Antibody Fv variants against Caulobacter ParE

The target is the plasmid stabilization protein ParE from Caulobacter: MGFRLSRKADEDIIRLYVEGAGQFGEAQAERYYADLRRTLSVLAAYPFAAREHTELRPPVRIHPFRSHIIVYVVDGEDILILRVRHALEDWQRDPR

The starting Fv is: VH: QITLKESGPTLVKPTQTLTLTCTVSGFSLTSSEVHWIRQPPGKALEWLGVILWNGDKRYNAAFMSRLTITKDNSKNQVVLTMNNMDPVDTATYYCARTEGYFLYFDYWGQGTLVTVSS VL: DIQMTQSPSSLSASVGDRVTITCKASQDISTSLAWYQQKPGKAPKLLIYDASTRFTGVPDRFSGSGYGTDFTFTISSLQPEDIATYFCQQYFLGPLTFGQGTKLEIK

A model of the two together, with the target as the first chain:
């Protein structure tokens, strides 16, 4: 069981890395990215660990990662990562 | 040594605008973010907001209509402006730091009590 | 907004006692929870983050546990200098929110 990134999630992660490397330095951004990948692999192994938010349209699972949240769905044998967004954004009113 | 210090008026009349300055030392506002948090007497802490490293502003919706946070990296200052003060806004105001990609507060200022009364 | 409810609101204990404080989140916050100590007239100090990880320099008598909505903070053997208010904070989603605090006194 693995994970796949949506186009938006891929863009989110690229922006997170590039902006973070510019602001906090490459070493910290590299560490953050490595930790993010590790977390995604854990979610793929335990896809139902986070509850499903059926109140959202469409329903999604949300897992925290430091200052961000990982938004995903279970898609067959894999998980599909929909977004990686800052936890302080008002993403619930604009989930896209 | 990491320090944060709030400064500004301690008494404000209703309807006036409060301006508080957080002056930081021992770290850079380019690698850390400074949030504003207040504590009304005898009540829970309330998060007010932050200006993120990229310039984005995140405010608590309860205060966003009258709240502005700005920063000046060269002066090591983060400034809170809060319009239309009311007696219920009487509180100790803190600035507090998050480092890098974290949202828990590792260092806090000592706080400044702001009283709003006629 | 995610509401944080602490219990008890106050408690008294003797030196050497085991003290337990709980925080309940209004929704699943995974392990995105911190605990703070605030002594009268002082700024809060970070004790625990990620529900169970002690911050640098924090004595090992302080511990935390929990996942999801129910979290526990424990002082294994109360010391006189532990007189303070203790409160939790969630950082799963904005706005960041805090428990109302538990005032701890020594008998």

Every structure and binding effect described here is a computed prediction, not a measurement. Each chain is numbered sequentially, with H: and L: marking the binder's heavy and light chains and no prefix marking ParE.

1. Q: Does swapping Y to M at position H:101, with F to V at position L:92, raise, lower or preserve binding? A: It is predicted to lower it sharply, so the starting design remains the reference, the best so far. There, H:Y101 lies against L16, F24, Q28, Y32 and R66 and hydrogen-bonds to S67 through its backbone, while L:F92 covers I62 and P64. The variant cannot be placed reliably. Lost aromatic packing may be responsible, but the swaps cannot be judged separately.

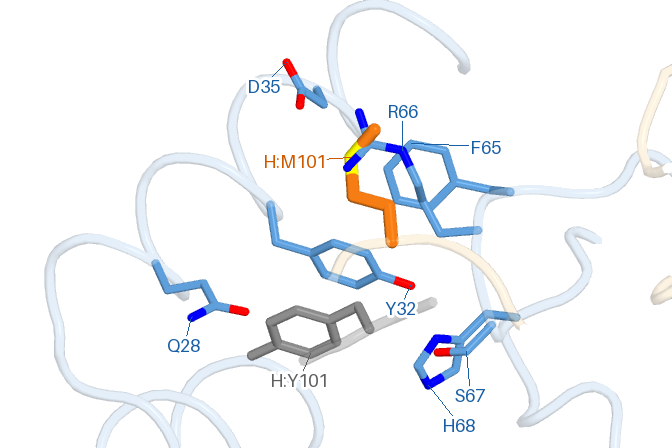
Y (gray) to M (orange) at position H:101, overlaid on the reference pose, with ParE's Q28, Y32, R66 and S67 in blue. Each close-up shows one of several predicted models, with close polar atoms joined by dashes; the text follows the consensus of the predictions, so the two can differ.

2. Q: How does L to I at position L:93 change affinity? A: It probably leaves predicted affinity unchanged, and the reference stays. This CDR-L3 leucine touches I69 and W91, whereas isoleucine keeps only W91, suggesting that the I69 contact is dispensable.

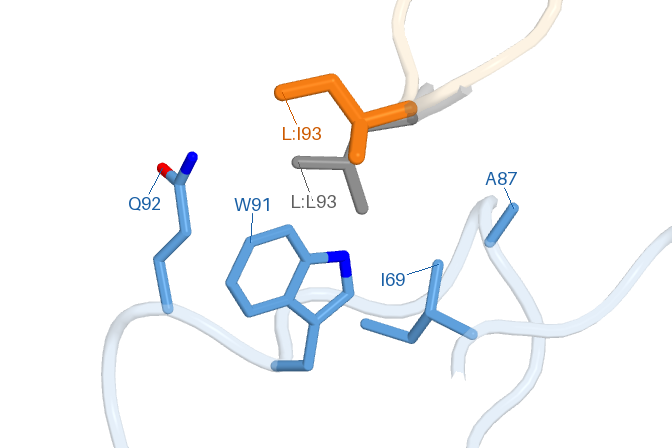
L to I at position L:93, near I69 and W91.

3. Q: In which direction does G to F at position L:94 shift affinity? A: Steeply downward in the prediction, so glycine stays. Its backbone hydrogen-bonds to the backbone of A87, and no dependable pose emerges with phenylalanine. Such a close approach may leave no room for a ring.

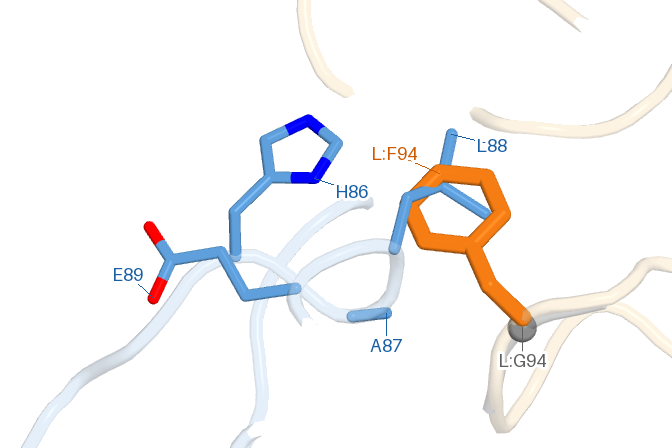
G to F at position L:94, overlaid on the reference pose beside A87 and L88.

4. Q: Were the binder to carry F to L at position L:92, how would it fare? A: It is expected to be on par with the reference, which stays. Leucine keeps P64 but loses I62. Elsewhere, H:W53 reaches G22, H:L103 reaches H86 and L:D28 forms a salt bridge with R51, perhaps offsetting the loss.

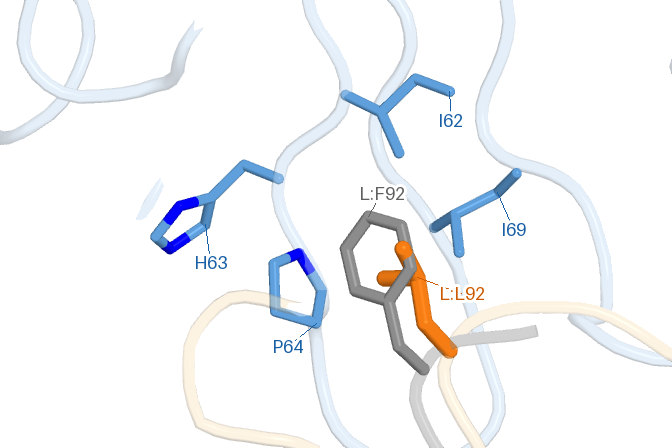
F to L at position L:92, near I62 and P64.

5. Q: What is the binding consequence of F to H at position L:92? A: Predicted binding is reduced, and the swap is dropped. Phenylalanine rests on I62 and P64, while the histidine variant's placement is uncertain. A more polar ring plausibly suits this nonpolar patch less well.

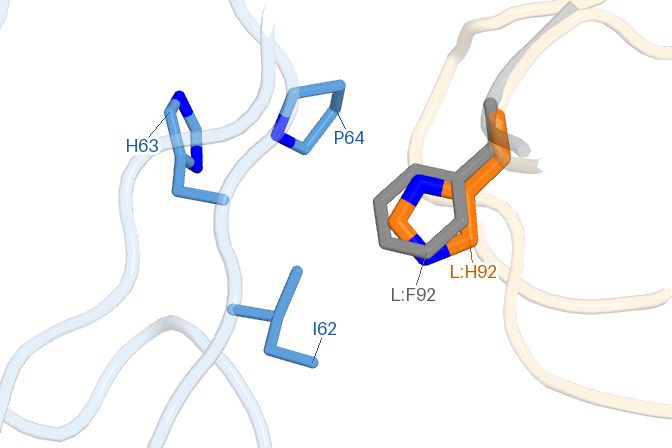
F to H at position L:92, near I62, H63 and P64.

6. Q: Does R to Y at position H:58 give tighter, looser or the same binding? A: Tighter, as modelled, and the variant becomes the reference. In CDR-H2, arginine contacts L88 and forms a salt bridge with E89. Tyrosine gives up the charge pair but touches both residues and adds H86, suggesting that broader packing is worth more here.

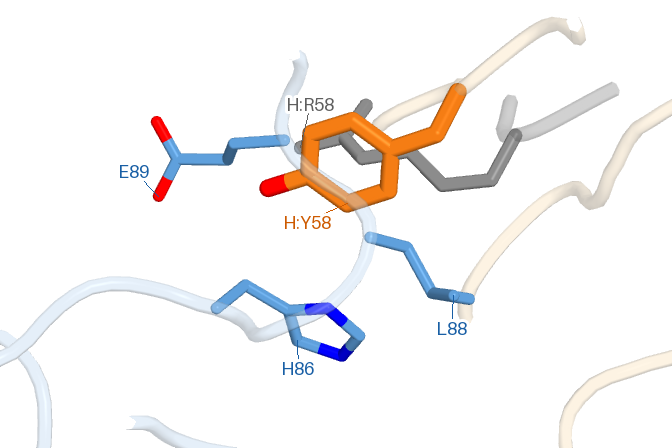
R to Y at position H:58, near H86, L88 and E89.

7. Q: Does S to N at position H:32, with S to K at position L:32, raise, lower or preserve binding? A: The pair is predicted to preserve it and is not carried forward. Neither residue at H:32 makes lasting contact with ParE. Lysine at L:32 turns a glancing touch on P64 into packing, without evident net benefit.

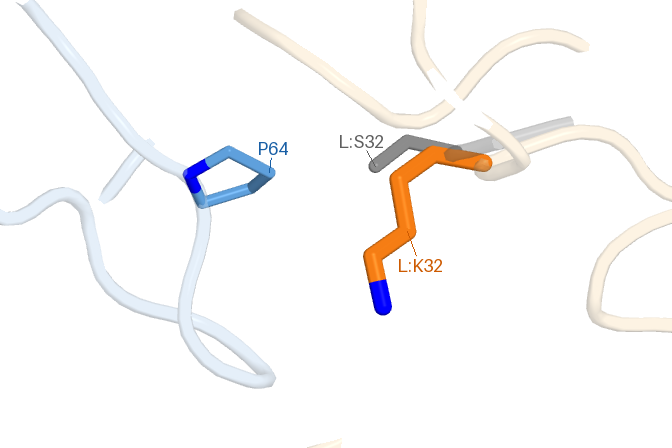
S to K at position L:32, beside P64.

8. Q: How do H to L at position H:35 and Q to E at position L:27 change affinity? A: They probably lower computed affinity, and both are dropped. H:35 loses its faint contact with L88, while L:27 goes from grazing R51 to forming a salt bridge with it. That bridge does not rescue the pair, though either swap could be the cause.

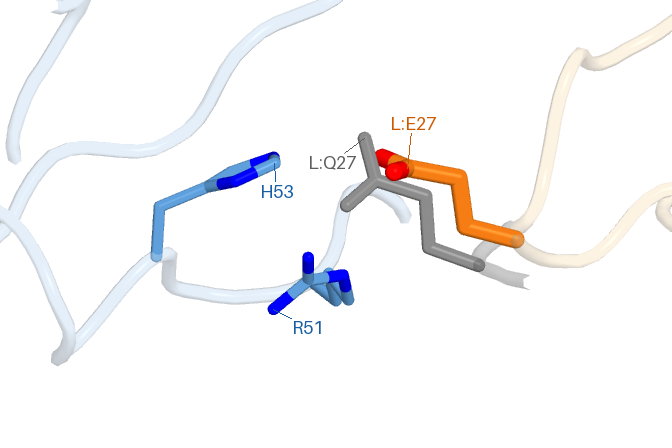
Q to E at position L:27, near R51 and H53.

9. Q: Which way does S to G at position L:30 shift affinity? A: Downward; predicted affinity drops, so serine stays. This CDR-L1 serine sits against P64, a contact glycine cannot hold. H:T30 also loses its backbone hydrogen bond to Q23, although H:L103 gains H86. The small side chain may help seat the loop.

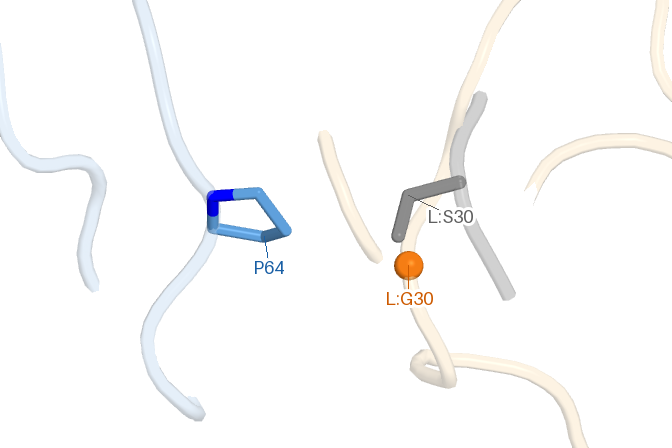
S to G at position L:30, beside P64.

10. Q: How would the binder fare with S to E at position H:31? A: It is expected to match the reference, which stays. Both residues lie against F24 from CDR-H1, and the added charge finds no apparent partner.

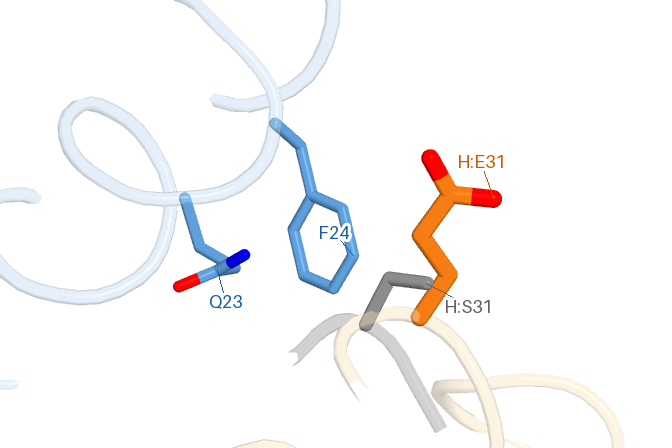
S to E at position H:31, near Q23 and F24.

11. Q: What does H to W at position H:35 mean for binding? A: Predicted binding is greatly reduced, so histidine stays. It only brushes L88, yet the tryptophan variant has no trustworthy pose. So faint a contact hardly explains the loss; the larger ring may instead crowd neighbouring binder loops.

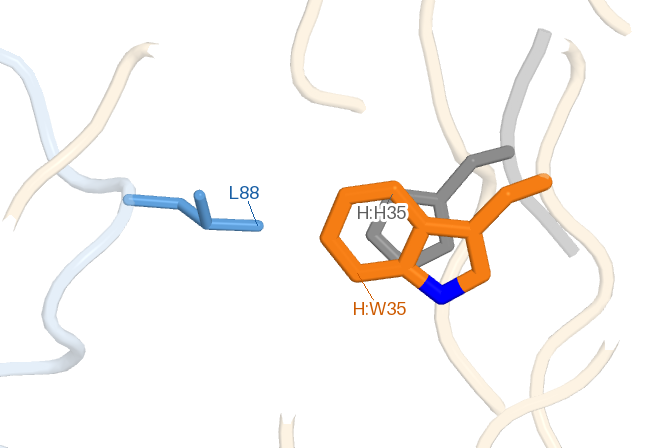
H to W at position H:35, beside L88.

12. Q: Is binding tighter, looser or the same with Y to F at position H:101? A: About the same in the prediction, and tyrosine stays. In this comparison, both CDR-H3 rings meet F24 and Y32, and both residues bond to S67 backbone to backbone. The hydroxyl appears to add little.

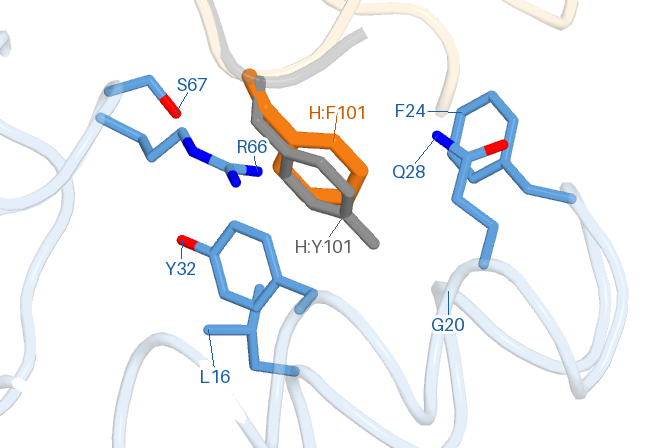
Y to F at position H:101, near F24, Y32 and S67.

13. Q: Does L to G at position H:103, with D to R at position L:28, raise, lower or preserve binding? A: The pair is predicted to lower it greatly and is dropped. H:L103 nestles against S67 and L88, whereas L:D28 has no stable contact. The variant's pose is unresolved. Losing leucine's packing is a plausible cause, but the charge reversal may contribute.

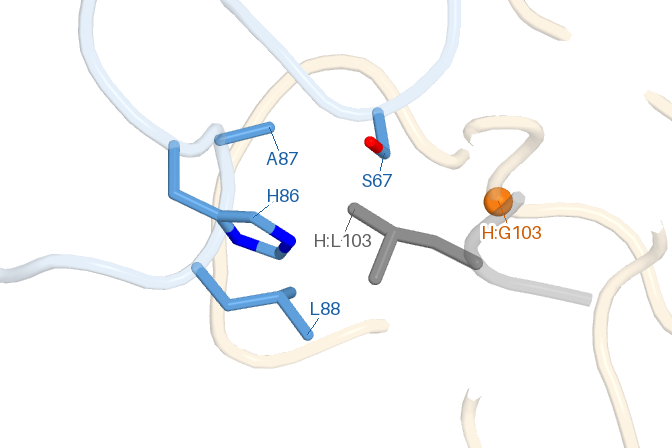
L to G at position H:103, near S67 and L88.

14. Q: How do Y to L at position H:58 and F to N at position H:102 change affinity? A: They probably raise modelled affinity, and both enter the reference. Leucine retains H86, L88 and E89. Asparagine hydrogen-bonds to R66, where phenylalanine only skims R66 and S67. Meanwhile, Q23 gains a hydrogen bond from H:E33 and loses one from the H:T30 backbone. The R66 bond may explain the gain, but neither swap is tested alone.

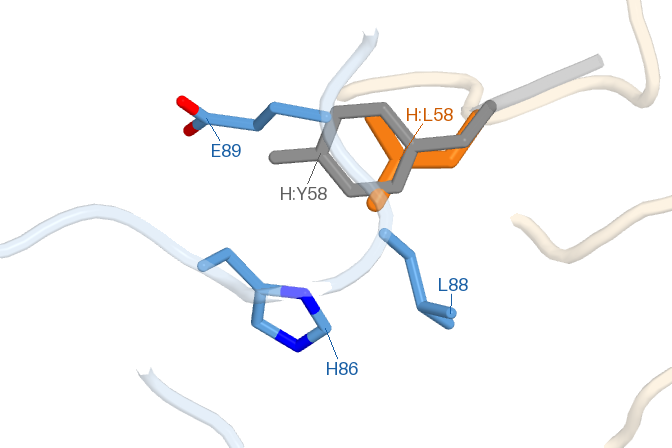
Y to L at position H:58, near H86, L88 and E89.

15. Q: In which direction do G to Y at position H:100 and F to Y at position L:92 shift affinity? A: Neither; predicted affinity is about unchanged, and the reference stays. H:100 goes from brushing F24 and Q28 to resting on F24. L:Y92 keeps I62 and P64 and adds hydrogen bonds to H53 and the I62 backbone, while L:Q27 gains one to R51. The contacts do not explain why no benefit follows.

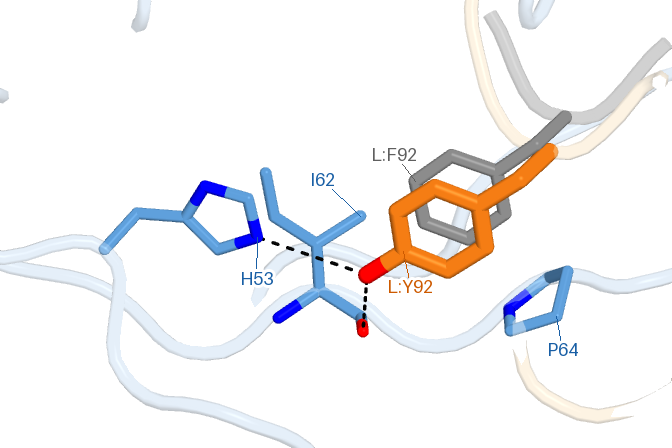
F to Y at position L:92, near H53, I62 and P64.

16. Q: How would the binder fare with Y to Q at position H:101 and G to V at position L:94? A: It is predicted to fare far worse than the reference, which stays. H:Y101 contacts G20, F24, Q28, Y32 and R66, and the two positions make backbone bonds to S67 and A87 respectively. The variant cannot be confidently positioned. Losing the ring, crowding the glycine site, or both could account for this.

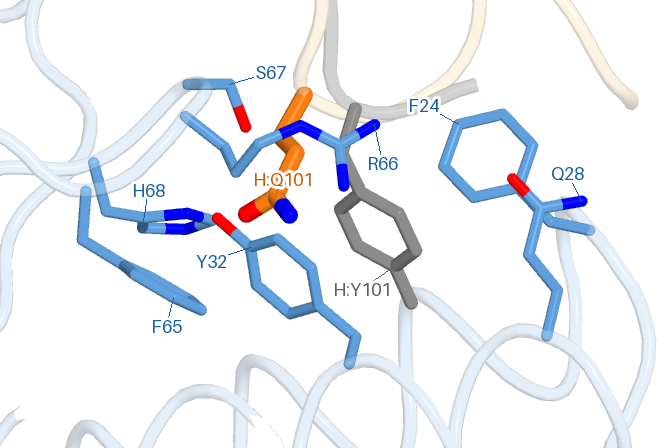
Y to Q at position H:101, overlaid on the reference pose near F24, Y32 and S67.

17. Q: What is the binding consequence of W to G at position H:53? A: Predicted binding is enhanced, and glycine joins the reference. Tryptophan lies across E19, G22 and Q23, while glycine scarcely reaches Q23. These contacts do not explain the gain; perhaps CDR-H2 settles more comfortably without the bulk.

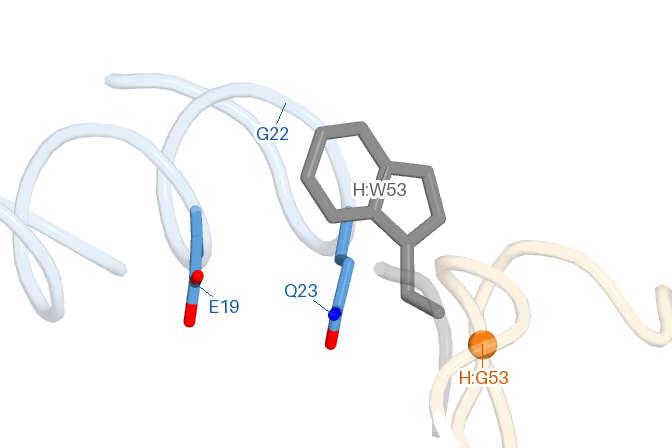
W to G at position H:53, near E19, G22 and Q23.

18. Q: Do L to Y at position H:58 and S to M at position L:32 give tighter, looser or the same binding? A: Tighter, as computed, and both are kept. Tyrosine meets the same H86, L88 and E89 as leucine. Methionine lies against P64 and R66, where serine only grazes P64. Its longer reach may help, though the credit cannot be divided between the swaps.

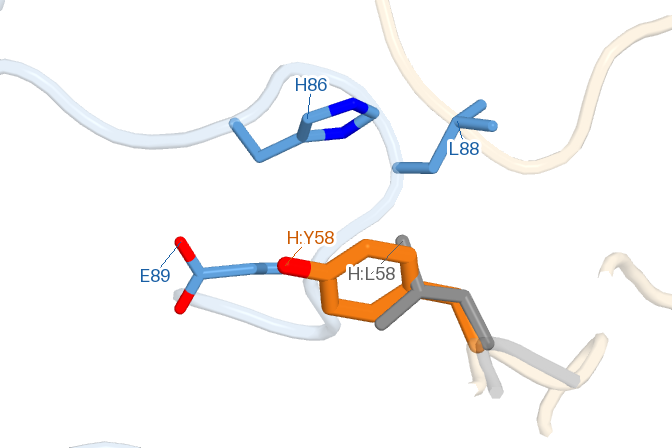
L to Y at position H:58, near H86, L88 and E89.

The best design overall comes from step 18: VH: QITLKESGPTLVKPTQTLTLTCTVSGFSLTSSEVHWIRQPPGKALEWLGVILGNGDKYYNAAFMSRLTITKDNSKNQVVLTMNNMDPVDTATYYCARTEGYNLYFDYWGQGTLVTVSS VL: DIQMTQSPSSLSASVGDRVTITCKASQDISTMLAWYQQKPGKAPKLLIYDASTRFTGVPDRFSGSGYGTDFTFTISSLQPEDIATYFCQQYFLGPLTFGQGTKLEIK

It is predicted to bind far better than the start, with a confidently modelled interface. It carries W to G at position H:53, R to Y at position H:58, F to N at position H:102 and S to M at position L:32.

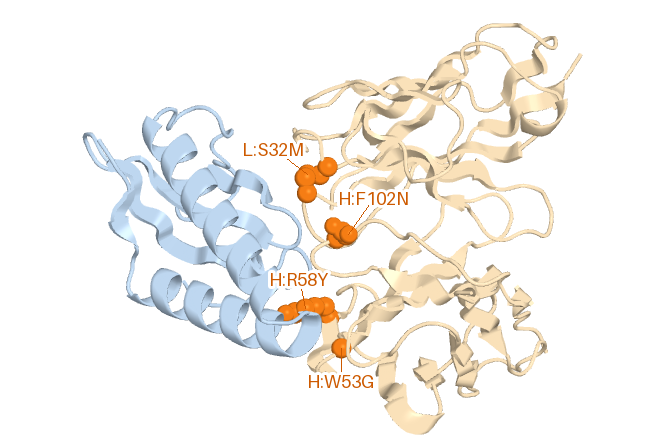
The final complex, with ParE pale blue, the binder pale orange and side chains that differ from the start as orange spheres.

Against ParE, the predictions favor an aromatic ring at H:101, either Y or F, facing F24 and Y32 with its backbone bonded to S67. They also favor glycine at L:94, whose backbone pairs with A87. L88 is surrounded by the largely nonpolar H:W47, H:Y58, H:L103 and L:L96, and at H:58 tyrosine is preferred to a salt-bridging arginine. Around P64, the favored residues are serine at L:30 and F, L or Y at L:92. Glycine is preferred to tryptophan at H:53, where its backbone bonds to Q23 in the final design. Asparagine at H:102 and methionine at L:32 both engage R66, though each is supported only as part of a pair.

The predictions argue against bulky replacements at L:94 and H:35, histidine at L:92 and glycine at L:30. Less directly, they warn against removing the ring at H:101 or the leucine at H:103. Extra salt bridges and hydrogen bonds do not by themselves ensure better predicted binding.